User: What surface does this 65-residue minibinder cover on its target, the bacterial PTS sugar transporter subunit IIA?

Target: MKLMDFLIPDAVEPNMKSTNKTDAIKELVALLKSAGAISNYDAVAKAILDREELGSTGIGEGIAVPHGKSELVDRVVAAFGRSEKGIDFQSEQDNIPARLIFLLVAPSGSSGPHLLALARISRLLRSKEFREKLLKSKSKSEILEIFRSED

Starting binder: MSEEDEEYKEILRAVIEEFERDIEEVRKEIEESENNGEDPDELKEYEMMLRFLIYFLKDALDFFQ

Folding the sequences together gives this model.
Amino acid sequence: MKLMDFLIPDAVEPNMKSTNKTDAIKELVALLKSAGAISNYDAVAKAILDREELGSTGIGEGIAVPHGKSELVDRVVAAFGRSEKGIDFQSEQDNIPARLIFLLVAPSGSSGPHLLALARISRLLRSKEFREKLLKSKSKSEILEIFRSED
Amino acid sequence: MSEEDEEYKEILRAVIEEFERDIEEVRKEIEESENNGEDPDELKEYEMMLRFLIYFLKDALDFFQ
């Protein structure tokens, strides 16, 4: 599974407006809705917020991967956002605000595609070069170029 | 749990093992860097990132037990 198999190009935000975790999740779910990748904003936002309540999805080192399952999606879809100032995801690992945020929703009926998507994102995120390119990017199209080149 | 779900979990376990092997290799590189009087800070940052990712993936795997 490649990143571009599930990341929605129209759901890439280089300059997030949110300043807290709840608003950041809502902002990225709204991008998925506007891009036509999901049909029900409220159900998807609730699923991800409910999962976040069980434990922070802040990875540490300025990265968060909020995720959830919904009966209302039929495939894995993801959005990406970058926050210049960072958003506190209350990571258990450190106190560094998240500046790179991958939001992901998967169908409730199977764990497999969800796990593969998280594994793919994790393999990319180990690269400091990948993370630094995303942080230094100036546009949505530059971010998509980075995703395609590293995929 | 289905055979397909177990296959996906095995794939995730293999990624975790890959990261664990990367940690063992980078720890050797850190030791060599320190023995040569070189600055290991970037290598230590890479090790820390691998540890954070392993923690994240193990948490994801536990939810599908």

Reply: Its two helices cover the target's helical stretch from S111 to R131 and a neighbouring patch that includes I59, V65 and H67. The middle is largely hydrophobic, with charges such as R51, E61, R123 and R126 around it. All structures and outcomes here are computed, and no binding has been measured.

User: Any binding benefit from D5->A with A60->M in the binder?

Reply: None, the pair is predicted to be a large liability. A5 cannot make the hydrogen bond that D5 gives the target's S110. M60 reaches the target's H67 and L118, where alanine only grazes the surface, but may crowd the interface. Either swap could be responsible.

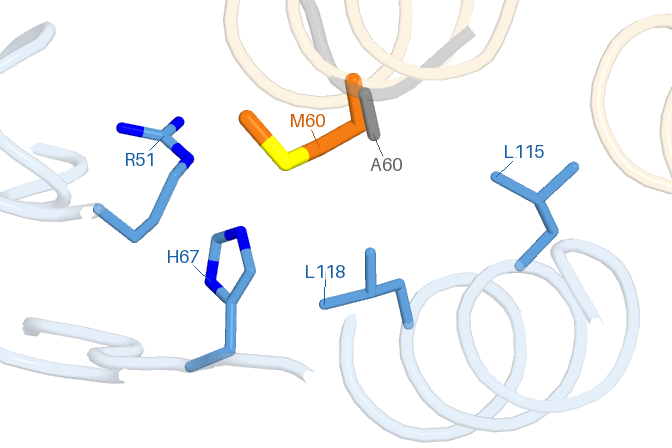
A60->M near target R51, H67, L115 and L118, with the old side chain gray, the new one orange and target residues blue. In every panel, a dashed line is a polar contact in that particular model; the description keeps to bonds found in a majority of the models.

User: Characterise the binding outcome of E18->W with A60->N.

Reply: Predicted binding is greatly impaired, and the mutant has no reliable placement. Tryptophan cannot replace E18's salt bridges to the target's R123 and R126, while asparagine puts a polar group near its L115 and L118. Both are plausible costs.

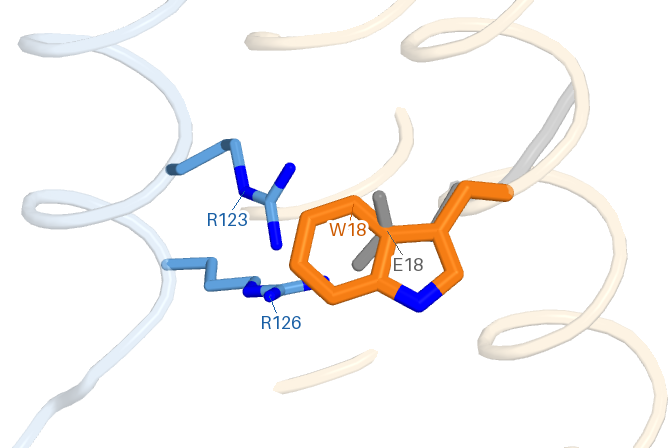
E18->W by target R123 and R126, overlaid on the earlier design's pose.

User: Does the Y8->I, M49->F mutant gain or lose affinity?

Reply: It loses a great deal of predicted affinity. I8 keeps tyrosine's contacts with the target's G112 and L116 but misses P113. F49 keeps methionine's neighbours, E61, I63 and R131, and adds L125. Elsewhere, binder L57 leaves the target's L118 and binder E42 pairs with K128. These mixed changes do not explain so large a drop.

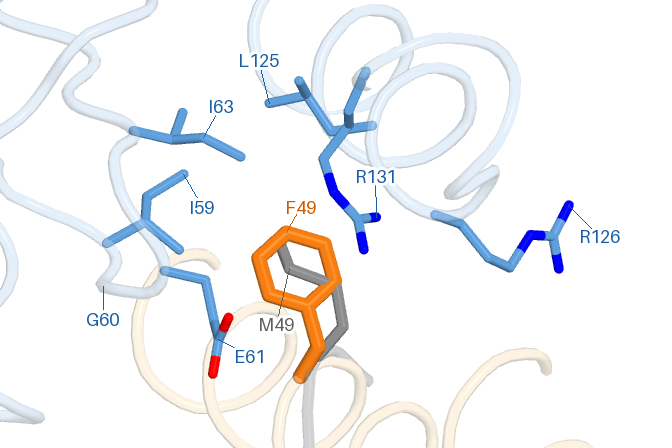
M49->F among target E61, I63, L125 and R131.

User: Any benefit from F19->L with Y46->L?

Reply: No, a heavy penalty is predicted. Binder F19 lies against the target's S122, R123 and R126, and Y46 also meets R126. Both leucines only skim that arginine, so the mutant probably misses the broad cover that aromatic rings provide.

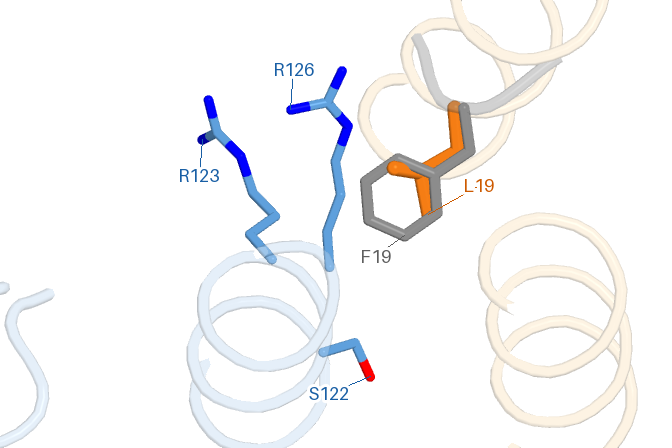
F19->L beside target S122, R123 and R126.

User: Characterise binding with E45->S and D59->Y.

Reply: It is severely impaired in the model. The binder gives up two salt bridges, E45 to the target's K128 and D59 to its R51. Serine is too short to do much, and tyrosine rests against R51 without balancing its charge.

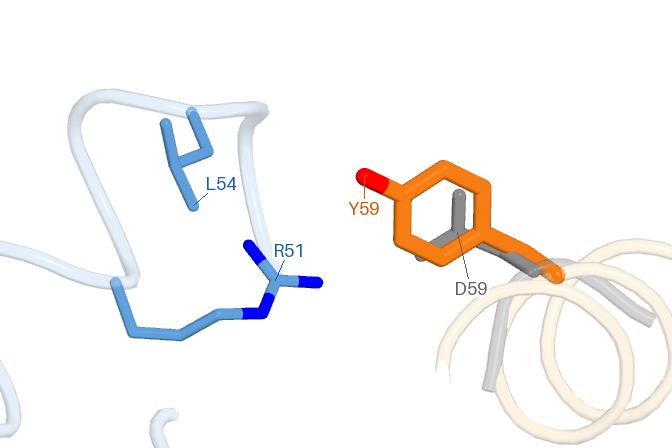
D59->Y near target R51 and L54.

User: Tell me whether F63->D with F64->T gains or loses affinity.

Reply: Predicted affinity falls sharply, with no dependable bound structure. Binder F63 normally leans on the target's R51, and F64 on K69, S111, H114 and L115. Two small polar residues likely leave too much of this area uncovered.

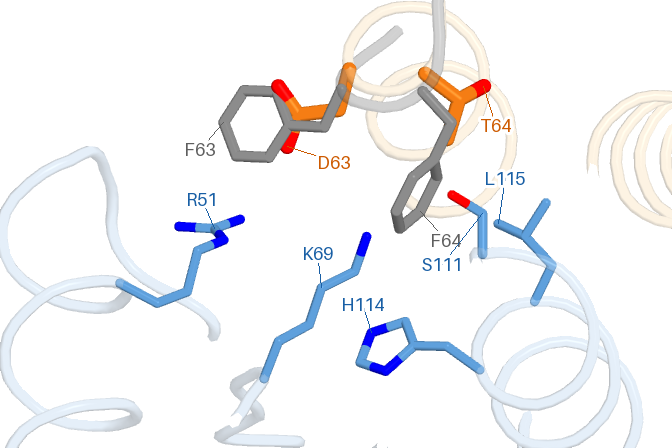
F63->D and F64->T near target R51, K69, H114 and L115, overlaid on the earlier design's pose.

User: Is there a benefit from E18->N with F52->Y?

Reply: None, the predicted harm is large. Y52 keeps phenylalanine's contacts with the target's I59, G60, E61 and Q93. Neutral N18 loses the bridges to R123 and R126, making it the more obvious suspect, though the added hydroxyl at 52 could also cost something.

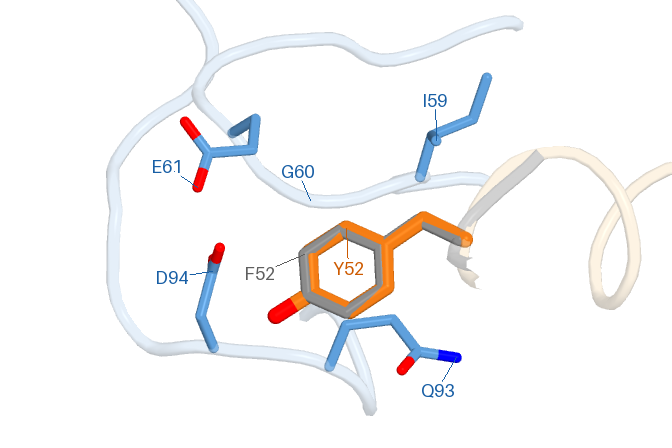
F52->Y against target I59, G60, E61 and Q93.

User: How would you characterise L12->W with D22->M?

Reply: Modelled binding is much weaker, and the binder's position is uncertain. Tryptophan may be too bulky where L12 fits against the target's L115 and A119. Methionine also removes the charge that pairs D22 with the target's R126.

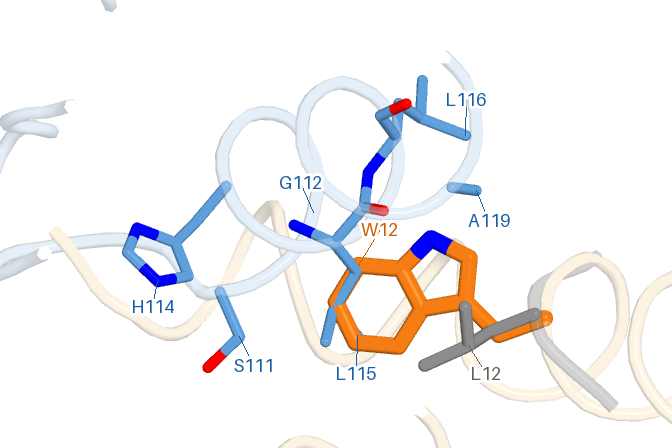
L12->W near target L115, L116 and A119, overlaid on the earlier design's pose.

User: Does L12->I with L57->P gain or lose affinity?

Reply: It loses heavily in the prediction, which cannot place it with confidence. Binder L57 sits within the second helix against the target's L118 and S122, and proline there probably disrupts the backbone. Any effect of isoleucine's branching beside the target's L115 is inseparable from that.

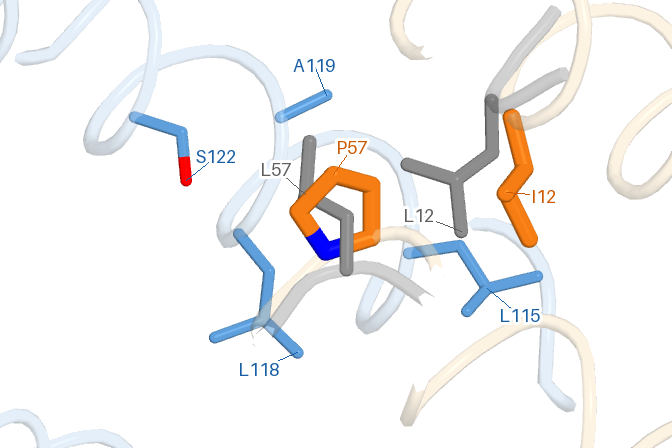
L12->I and L57->P near target L115, L118, A119 and S122, overlaid on the earlier design's pose.

User: Any binding benefit from F19->T with F64->Y?

Reply: No, they are a major predicted liability, leaving no trustworthy arrangement. Threonine is probably too small to span the target's S122, R123 and R126 as F19 does. Y64 adds a hydroxyl to the ring that lies by the target's H114, with unknown effect.

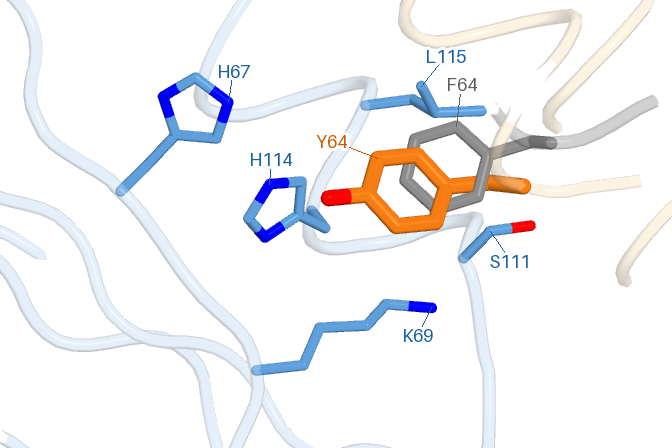
F64->Y near target H67, K69, S111, H114 and L115.

User: Characterise the outcome of E18->A with F56->E.

Reply: Computed binding is badly impaired, with no convincing placement. Binder F56 nestles among the target's I59, V65, H67 and L118, a mostly greasy site where burying a charge should be costly. Alanine also forfeits E18's two salt bridges.

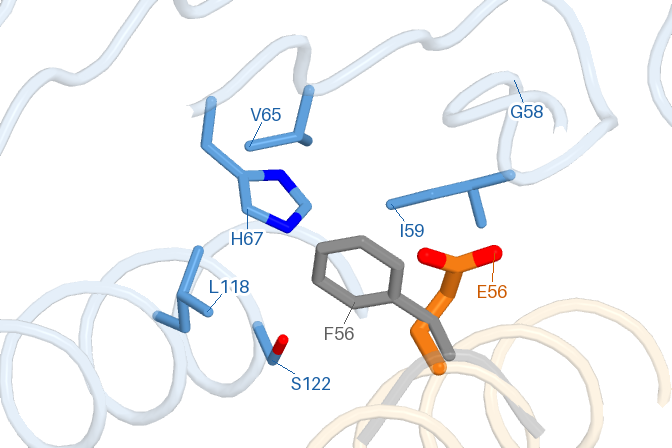
F56->E among target I59, V65, H67 and L118, overlaid on the earlier design's pose.

User: Does L12->M with F64->E gain or lose affinity?

Reply: Neither, predicted affinity is about unchanged, so the starting design remains the running best. Flexible M12 keeps leucine's contacts with the target's L115 and A119. E64 loses H114 but forms a salt bridge with K69 and a hydrogen bond with S111. Polar partners apparently can stand in for the ring here.

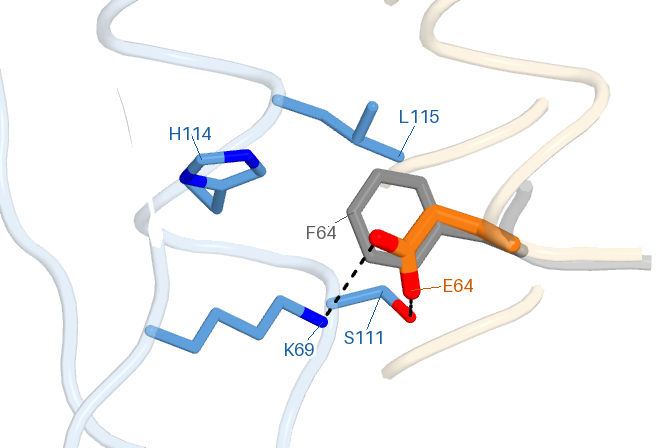
F64->E beside target K69, S111, H114 and L115.

User: Any benefit from Y8->A with M48->R?

Reply: Yes, a large predicted benefit, and this mutant becomes the running best. Binder M48 hardly reaches the target's E61, whereas arginine forms a salt bridge with it. A8 gives up P113 but still meets G112 and L116. Its small size may let the first helix settle closer, since binder D5 gains hydrogen bonds to the backbone of S111 and G112, and binder K9 reaches L115. The credit cannot be divided between the swaps.

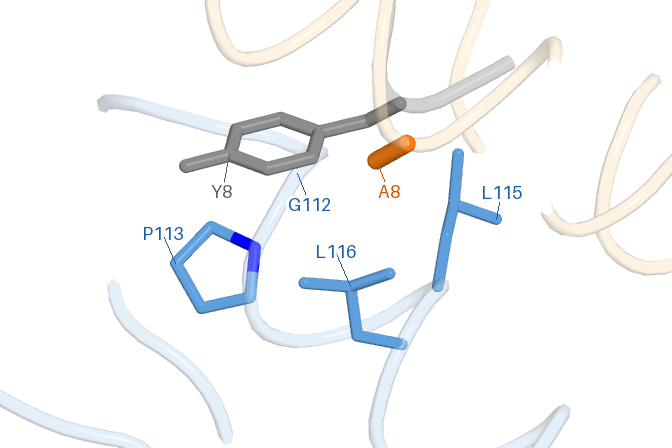
Y8->A by target G112, P113, L115 and L116.

User: On that background, characterise V15->W with R48->H.

Reply: Predicted binding is far poorer. Shorter, mostly neutral histidine loses the bridge to the target's E61. W15 adds the target's A119 and R120 to valine's contact with R123, but binder F19 loses S122 and R123, suggesting that the big ring displaces its neighbour.

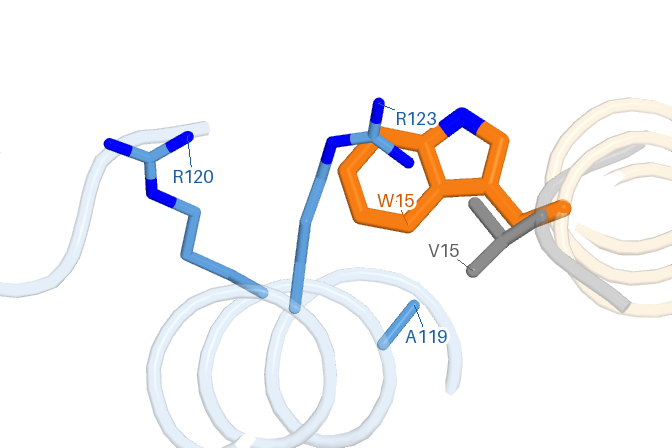
V15->W against target A119, R120 and R123.

User: Tell me whether M49->Q with D59->Q gains or loses affinity.

Reply: It loses predicted affinity. Q49 keeps the target's R131 but lets go of E61 and I63, perhaps because an amide suits that spot less than methionine's hydrophobic tip. Q59 loses the salt bridge to the target's R51 and finds no lasting partner.

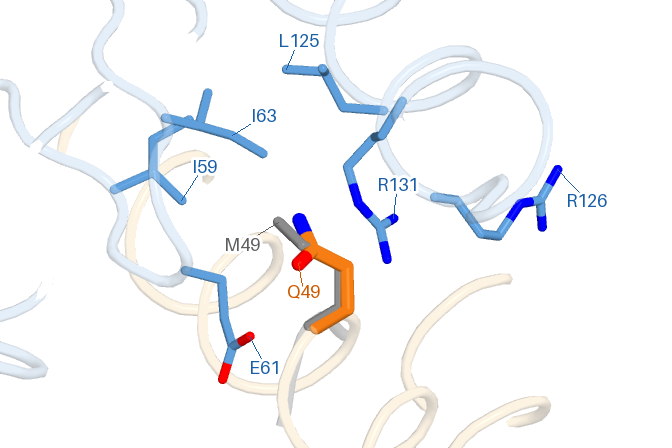
M49->Q near target E61, I63 and R131.

User: Is there any benefit from Y46->L with R48->K?

Reply: Little benefit or harm is predicted, and the running best stands. Lysine preserves the bridge to the target's E61, and L46 touches R126, though binder E18 loses its bridge to that arginine. Leucine being tolerated here points to F19->L as the earlier problem, although the background differs.

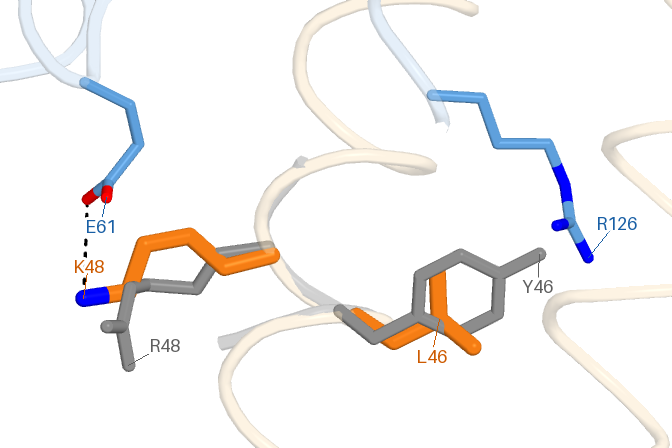
R48->K and Y46->L with target E61 and R126.

User: Characterise binding for I11->M with M49->Y.

Reply: It is impaired in the model. M11 retains isoleucine's contact with the target's L116. Y49 adds L125 and R126, including a hydrogen bond to L125's backbone, while binder D5 loses a hydrogen bond to S111 and binder E45 loses some contact with K128. The ring may shift the binder, but the contacts do not settle the cause.

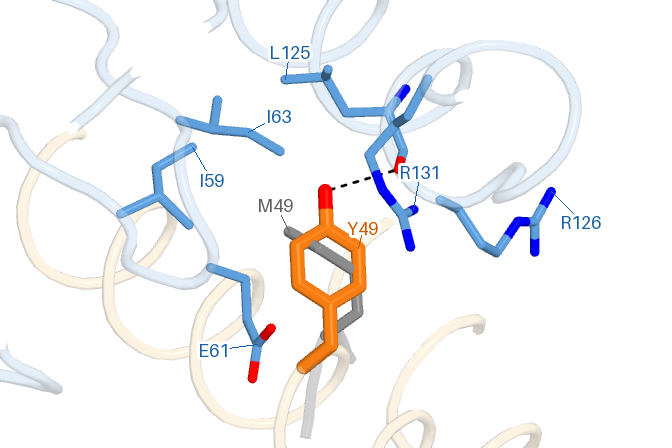
M49->Y among target E61, I63, L125, R126 and R131.

User: Does F63->Y with F64->L gain or lose affinity?

Reply: It gains predicted affinity and becomes the running best. Y63 keeps the ring's contacts with the target's R51, L54 and H67 and extends to K69. Smaller L64 holds K69, H114 and L115 but releases H67 and S111. The two may share this space better than two phenylalanines, though neither swap is tested alone.

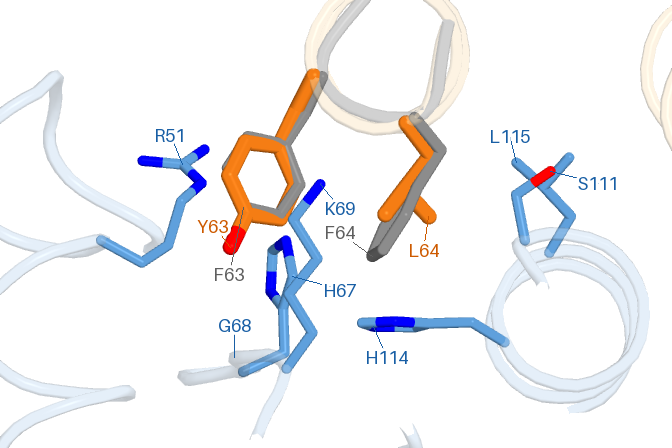
F63->Y and F64->L near target R51, H67, K69, H114 and L115.

User: Which design is best overall?

Reply: That one, carrying Y8->A, M48->R, F63->Y and F64->L. It is predicted to bind far better than the start, with a confidently modelled interface.

Final binder: MSEEDEEAKEILRAVIEEFERDIEEVRKEIEESENNGEDPDELKEYERMLRFLIYFLKDALDYLQ

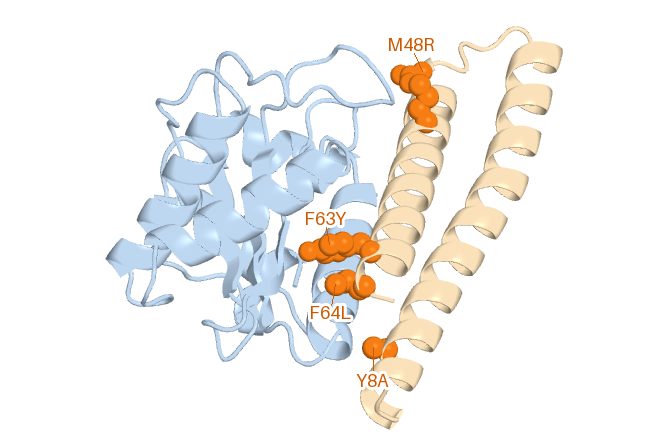
The whole final complex, with the target pale blue, the binder pale orange and side chains that differ from the start as orange spheres.

User: What does this target want from a binder?

Reply: The predictions favor a hydrophobic centre with matched charges around it, though paired swaps leave individual contributions uncertain. Binder F52, L53, F56 and L57 cover the region around the target's I59, L118 and S122. F19 spans R123 and R126, while flexible M49 lies by I63 and leucine or methionine at 12 meets L115.

Around that centre, they favor acidic binder residues at 18 and 22 for the target's R123 and R126, at 45 for K128 and at 59 for R51. Arginine or lysine at 48 complements the target's E61. The best design also has small A8 alongside D5's hydrogen bonds, and tyrosine with leucine at 63 and 64.

The modelled losses argue against removing those charges, shrinking F19, burying a charge at 56 or putting proline in the second helix. Mutants with larger side chains at 15, 49 or 60 also fare worse in the predictions, even when they touch more of the target.